# Shaping a nanobody against a Timema prokineticin domain

The target is a prokineticin domain-containing protein from Timema.

Target sequence: MSAMFYRCLGLVMLSTLIYAERPFYIKCQDSNECGVGRCCSIAGNRYSVPACGALQEVGGSCRPDGHRTYNMSLTYPDGATVDFTNIYYLFCACAPGLECDRVTSSCQVVDEILADNYLIQ

Starting nanobody, numbered sequentially along the chain: QVQLVESGGGVVQPGRSLRLSCAASGFTIKYTPMGWYRQAPGKQRELVASIRYSGDRINYADSVKGRFTISRDNSKNTMYLQMNSLKPEDTAVYYCATVIRQYGEKNNYWGQGTQVTVSS

Folding the sequences together gives this model.
């Protein structure tokens, strides 16, 4: 009974801990966990591990549709399978106020002008 | 998410000064235009001062030129309005605002406002 209980309790406790934990090399599984102004991104190499990075600054690298996010499941060489949601490929999106310039593939300022009178819209 | 919070309003006598602050969160103000608007009772909301990305493109309403100074501190993600030589005509609710363009969309964001009352 005690060994079976410890295995059941251990599984519940391990499930709780494993449920809250992932392989040590996984720094993020969802961009929301990276905080404001950051994202979870992953490179295209086989067995790439995602990491939290900052949104791209002026001149930072971007893909024209790089604001799109992905959901995926990857299995690593140690046998761990990790589910990802809301992650970015290669680069985080451009920071607010910037857009990806298709010619340079870099984030450029979109310097909007504030309206003199906001009563029109 | 995107949030703007004004502070520093109050009741002051004519000729005195106030400094308004606008704390931004959920985005960096470095790349966005920021502005102060005001709305007096019975009047339409008007742009008082604005500052654009470079910081060297600052605009003021004629009624406040020489008296008000807009600035920002990107390290604190905060915009300021220094209001000197205040007049009763400056009495209004003051709002900070921004326009954020991202992913081809343009969105306006407003603070809730802070009251400034200039009276004897």
């Amino acid at each position: 009974m005690s060994a079976m209980f410890y295995r059941c309790l251990g599984l519940v406790m391990l499930s709780t801990l494993i449920y809250a934990e992932r392989p040590f090399y996984i720094k993020c599984q969802d961009s929301n966990e990276c905080g404001v102004g950051r994202c979870c991104s992953i490179a295209g190499n086989r067995y790439s591990v995602p990491a939290c990075g900052a949104l791209q600054e002026v001149g930072g690298s971007c893909r024209p549709d790089g604001h799109r996010t992905y959901n995926m499941s990857l299995t690593y060489p140690d046998g761990a399978t990790v589910d990802f949601t809301n992650i970015y490929y290669l680069f985080c999106a451009c920071a607010p106020g910037l857009e990806c310039d298709r010619v340079t593939s870099s984030c450029q300022v979109v310097d909007e002008i504030l309206a003199d009178n906001y009563l029109i819209q | 998410q995107v949030q703007l919070v004004e502070s520093g309003g109050g009741v002051v006598q004519p000729g005195r000064s106030l400094r308004l602050s606008c704390a931004a969160s959920g985005f960096t103000i470095k790349y966005t235009p920021m502005g102060w608007y005001r709305q007096a009772p019975g009047k339409q909301r008007e742009l008082v001062a604005s500052i654009r990305y470079s910081g060297d493109r600052i605009n003021y309403a004629d009624s406040v030129k020489g008296r008000f100074t807009i600035s920002r501190d990107n390290s604190k993600n905060t915009m300021y309005l220094q209001m000197n030589s205040l007049k009763p005509e400056d009495t209004a609710v003051y709002y900070c605002a921004t326009v954020i363009r991202q992913y081809g969309e343009k969105n306006n964001y407003w603070g809730q406002g802070t009251q400034v009352t200039v009276s004897s």

All structures and binding outcomes here are computed predictions, and none has been measured experimentally.

## Round 1: R101Y/Q102W/K106R

In the binder's CDR3, Arg101 forms salt bridges with target Glu99 and Glu112, Gln102 contacts target Pro96 and the Cys94 backbone, and Lys106 pairs with target Glu112. R101Y/Q102W/K106R seems to enhance predicted affinity, and this design becomes the baseline.

Tyr101 keeps a backbone hydrogen bond to target Gly97, Trp102 adds contacts with target His67 and Ala93, and Arg106 lies against target Tyr118. Broader aromatic packing may outweigh the lost salt bridges, though no single change can take the credit yet.

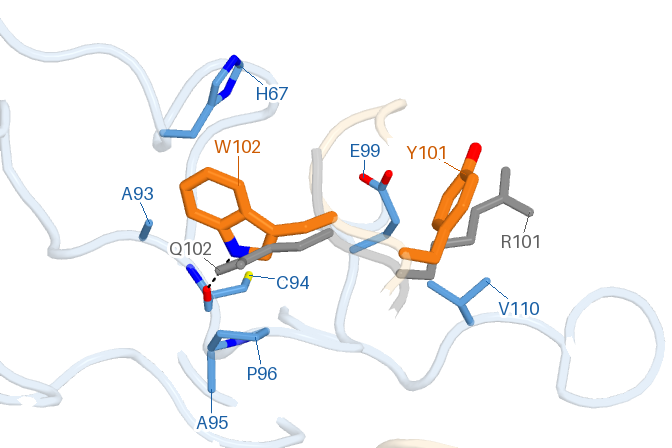
R101Y/Q102W, with old side chains gray, new ones orange, and target residues including His67, Pro96 and Val110 blue. Each close-up shows one of several predicted models, with close polar atoms joined by dashes; the description keeps to bonds found in a majority of the models.

## Round 2: N108P

CDR3 residue Asn108 only grazes target Tyr118. With N108P, the modelled binder appears to bind the target about as tightly as the baseline, which stays in place.

Pro108 rests against target Leu119. The tolerance for proline suggests that the asparagine amide contributes little.

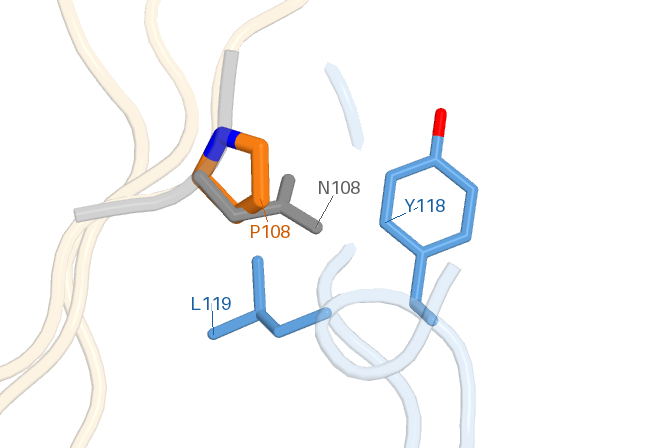
N108P beside target Tyr118 and Leu119.

## Round 3: Y103W

CDR3 residue Tyr103 nestles among target Pro64, Gly66, His67, Ala93 and Cys94, hydrogen-bonding to the Cys94 backbone. Following Y103W, predicted binding is greatly reduced, and tyrosine stays.

Trp103 retains only the contact with target His67. The bulkier indole, which has no hydroxyl, probably cannot settle between these loops.

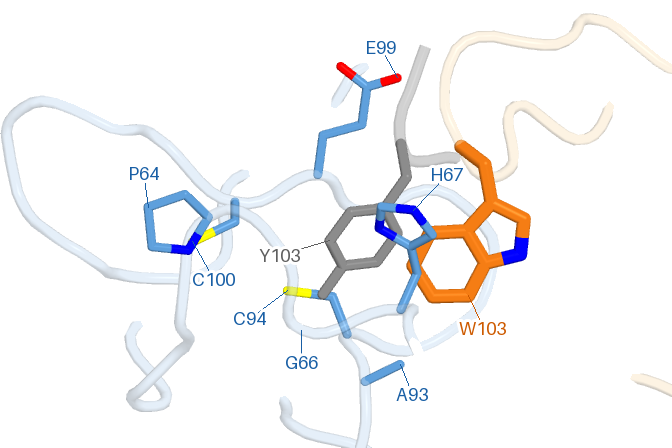
Y103W with target Pro64, Gly66, His67, Ala93 and Cys94.

## Round 4: Y31R/G35E/R52Y

In CDR1, Tyr31 hydrogen-bonds to target Glu57 and lies against target Val58, Ala95, Gly97 and Leu98, while Gly35 has no stable partner. CDR2 residue Arg52 brushes target Glu112 and Ile113. Per the model, binding after Y31R/G35E/R52Y moves sharply downward from the baseline, and the changes are dropped.

The binder cannot be placed reliably, so there are no new contacts to read. Losing the Tyr31 ring is one possible cause.

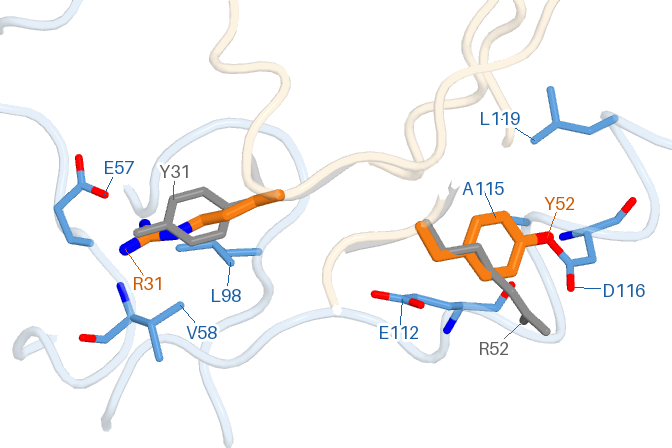
Y31R/R52Y laid onto the earlier design's pose, with target Glu57, Val58, Leu98 and Glu112.

## Round 5: Y31H/W102T/R106Y

Binder Tyr31 sits against target Glu57 and Val58, Trp102 spans target His67, Ala93 and Pro96, and Arg106 touches target Tyr118. Y31H/W102T/R106Y seems to diminish predicted affinity severely, so the baseline stands.

No dependable complex emerges. Two large aromatic side chains shrink at once, which may loosen both CDR1 and CDR3.

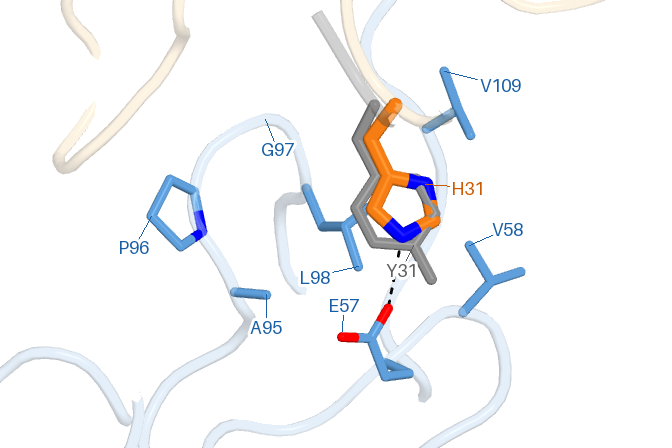
Y31H near target Glu57, Val58, Gly97 and Leu98.

## Round 6: Y31V/G35F/A97W

Binder Tyr31 covers the patch around target Val58, Gly35 makes no lasting contact, and CDR3 residue Ala97 just reaches target Leu119. With Y31V/G35F/A97W, the modelled binder appears to bind far less tightly, and the set is discarded.

Its placement is again uncertain. Rounds 4 to 6 all remove Tyr31, which suggests that it matters, but none isolates it. Here the two bulky additions could also crowd the binder's own structure.

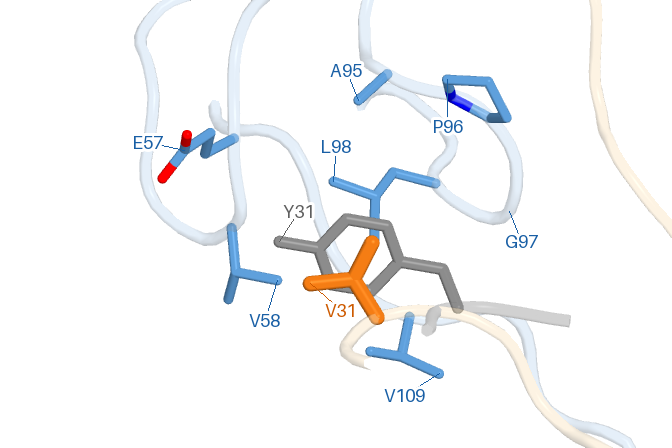
Y31V facing target Glu57, Val58, Ala95 and Leu98.

## Round 7: Y103P

Besides fitting between the target's loops, binder Tyr103 uses its backbone to hydrogen-bond with target Glu99. Following Y103P, computed binding is much reduced, and the baseline is kept.

The prediction settles on no trustworthy arrangement. Proline removes both the phenol ring and the backbone NH, and it may also distort CDR3.

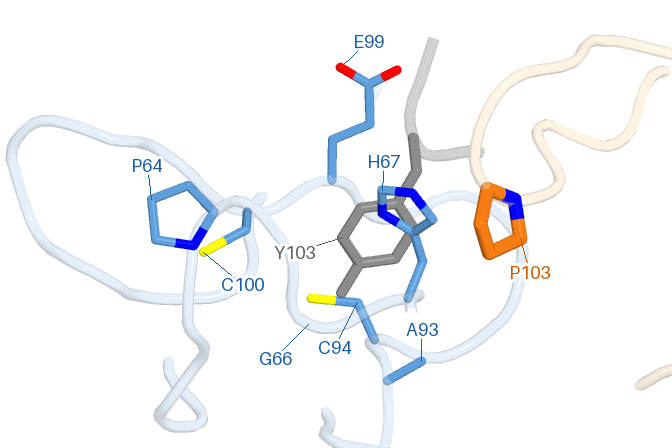
Y103P with target His67, Cys94 and Glu99.

## Round 8: R106E

CDR3 residue Arg106 leans on target Tyr118. Per the model, binding after R106E moves neither clearly up nor down, and arginine is retained.

Glu106 has no persistent target contact, while binder Ser54 gains a hydrogen bond to target Asp111. A position that tolerates charge reversal is probably peripheral.

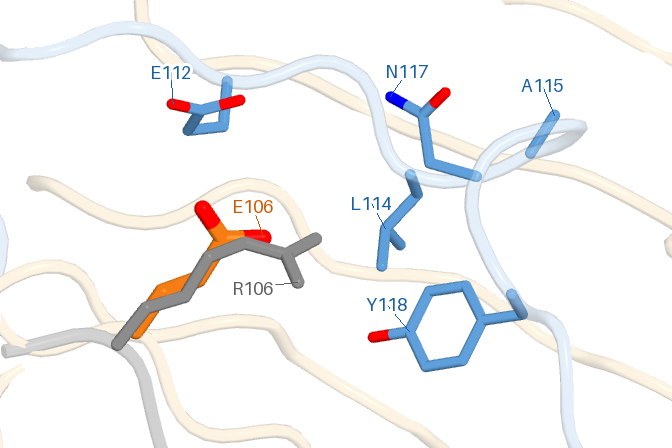
R106E near target Glu112, Leu114 and Tyr118.

## Round 9: W102T

CDR3 residue Trp102 covers target His67, Ala93 and Pro96 and hydrogen-bonds to the Cys94 backbone. W102T alone seems to diminish predicted affinity greatly and is not kept.

Thr102 holds none of these contacts, and neighbouring Tyr103 loses its packing against target Pro64, Gly66 and Cys94. The indole apparently both grips the target and helps seat its neighbour. This change could by itself account for round 5.

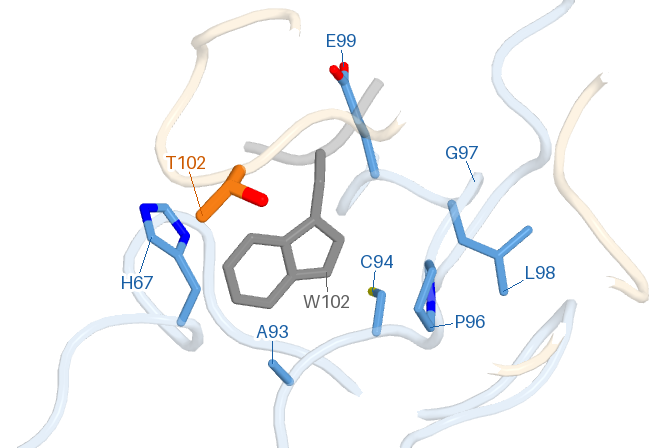
W102T with target His67, Ala93, Cys94 and Pro96.

## Round 10: W102V

Binder Trp102, lying across target Ala93 and Pro96, now becomes a small hydrophobic residue. With W102V, the binder is predicted to bind far less tightly, so tryptophan stays.

No reliable binding geometry is found. Valine resembles threonine in shape but is nonpolar, so threonine's polarity is unlikely to be the whole explanation for round 9.

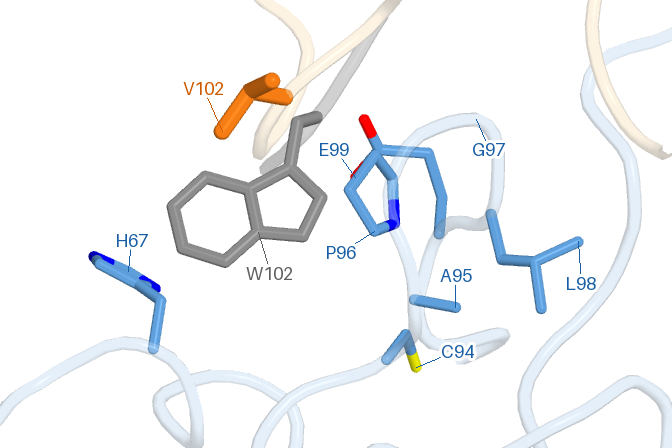
W102V beside target His67, Cys94 and Pro96.

## Round 11: W102L

Leucine brings a longer aliphatic chain to the site where binder Trp102 meets target His67 and Pro96. Following W102L, expected binding is strongly reduced, leaving the baseline unchanged.

The complex is again poorly defined. Hydrophobicity alone seems insufficient, since leucine lacks the indole's flat face, reach and hydrogen-bond donor.

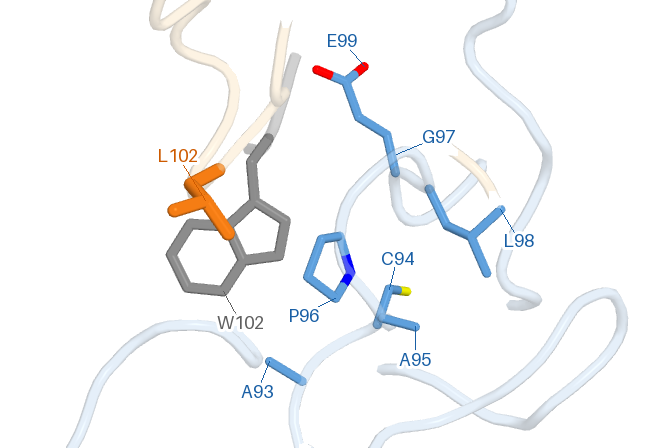
W102L near target Ala93, Cys94 and Pro96.

## Round 12: R52S

CDR2 residue Arg52 makes only glancing contact with target Glu112 and Ile113. Per the model, binding after R52S moves sharply upward, and this design becomes the baseline.

Ser52 itself only skims target Asp111, Glu112 and Ile113, and the gains appear nearby. Binder Ser50 now touches target Ile113 and hydrogen-bonds to the Leu114 backbone, while binder Tyr53 meets target Asp111. Arginine looks a natural partner for this acidic stretch, but its bulk may have kept its neighbours from closing in.

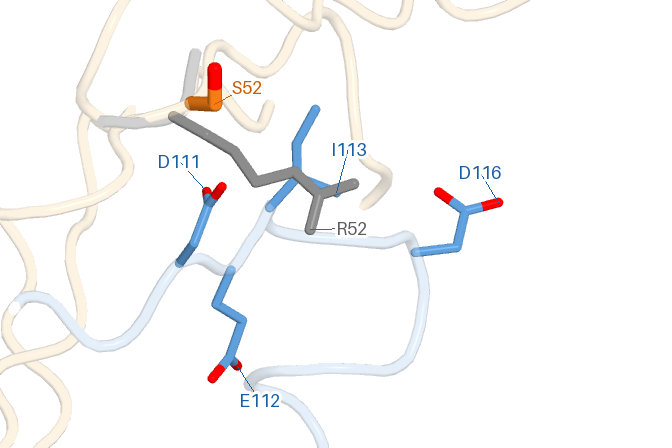
R52S with target Asp111, Glu112, Ile113 and Asp116.

## Round 13: Y103A/E105R/R106W

In the new baseline's CDR3, Tyr103 occupies the site around target His67 and Cys94, Glu105 grazes target Glu99, and Arg106 forms a salt bridge with target Glu112. Y103A/E105R/R106W seems to diminish predicted affinity and is set aside.

Ala103 reaches only target His67, while Trp106 meets target Val110, Leu114, Ala115 and Tyr118. The binder shifts, and its Tyr37 loses a hydrogen bond to the target's Ala115 backbone. The new hydrophobic contacts apparently do not repay these losses.

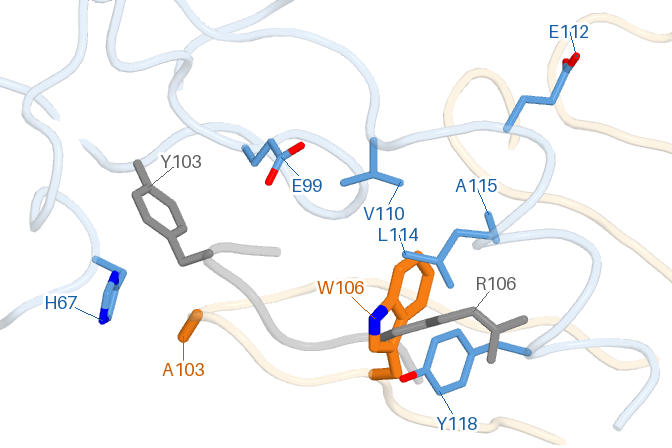
Y103A/R106W with target His67, Val110, Leu114 and Tyr118.

## Round 14: T32V/V99I/W102Q

CDR1 residue Thr32 lightly touches target Gly97. In CDR3, Val99 contacts target Leu114, and Trp102 engages target His67, Ala93, Cys94, Pro96 and Glu99. With T32V/V99I/W102Q, the modelled binder appears to bind less tightly, and the baseline holds.

Val32 gains target Pro96, and Ile99 adds target Tyr118 and Leu119. Gln102, however, keeps only target Pro96, and Tyr103 loses target Pro64 and Gly66. The resemblance to round 9 points to the missing indole, although this round does not isolate it.

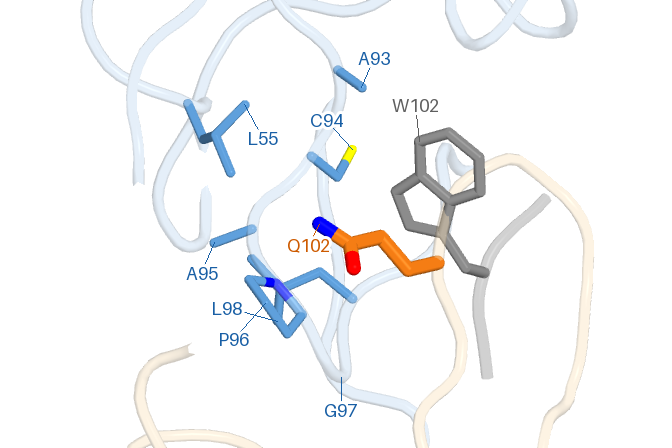
W102Q beside target Ala93, Cys94 and Pro96.

## Round 15: P33M/W102Y/R106Y

CDR1 residue Pro33 rests on target Glu112 and Leu114, Trp102 spans target His67, Ala93 and Pro96, and Arg106 pairs with target Glu112. Following P33M/W102Y/R106Y, predicted binding is greatly reduced, and the changes are dropped.

In a shifted complex, Met33 meets target Asp116 and Leu119, Tyr102 touches only target His67, and Tyr106 lies against target Val110, Leu114, Ala115 and Tyr118. Framework residues Tyr37 and Leu47 lose their hydrogen bonds to the target. As in round 13, an aromatic at binder position 106 may draw the binder out of register, but both rounds also alter a key CDR3 aromatic.

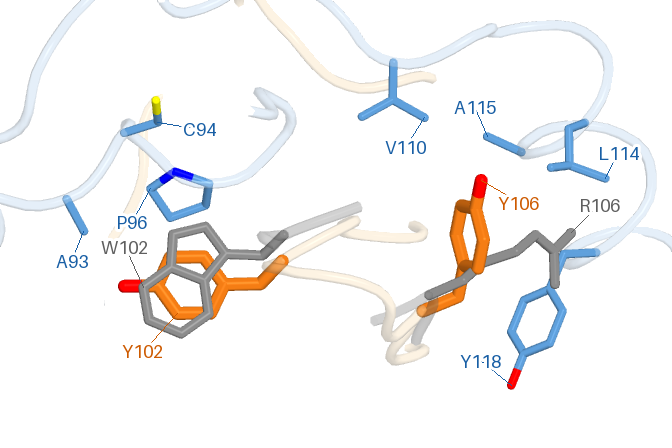
W102Y/R106Y with target Ala93, Pro96, Leu114 and Tyr118.

## The resulting design

The best design comes from round 12. It carries R52S/R101Y/Q102W/K106R and is predicted to bind far better than the starting nanobody, with a confidently modelled interface.

Final sequence: QVQLVESGGGVVQPGRSLRLSCAASGFTIKYTPMGWYRQAPGKQRELVASISYSGDRINYADSVKGRFTISRDNSKNTMYLQMNSLKPEDTAVYYCATVIYWYGERNNYWGQGTQVTVSS

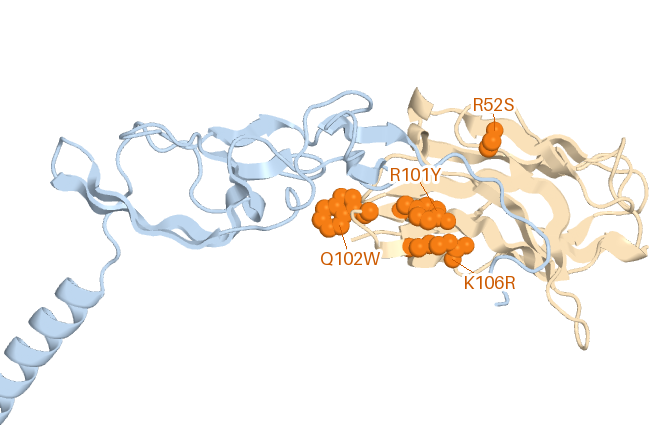
The whole final complex, with the target pale blue, the binder pale orange, and side chains that differ from the start as orange spheres.

## What this target wants from a binder

The predictions favor Trp102 and Tyr103 in CDR3, both touching target His67 and Ala93 and hydrogen-bonding to the Cys94 backbone. Every variant that replaces either fares worse, even with another aromatic. Binder Tyr101 pairs its backbone with target Gly97 and Leu98, and binder Tyr31 covers target Glu57 and Val58. Both look worth keeping, though neither is changed alone.

In CDR2, the predictions favor a small serine at position 52, which seems to let binder Ser50 and Tyr53 approach the target stretch from Asp111 to Leu114. Binder positions 106 and 108 look more forgiving, accepting glutamate and proline respectively.

The predictions argue against shrinking Trp102, replacing Tyr103 or restoring Arg52. More tentatively, they disfavor large residues at binder position 35 and aromatics at 106, both seen only alongside other changes. New contacts elsewhere do not appear to compensate for disturbing the central aromatic pair.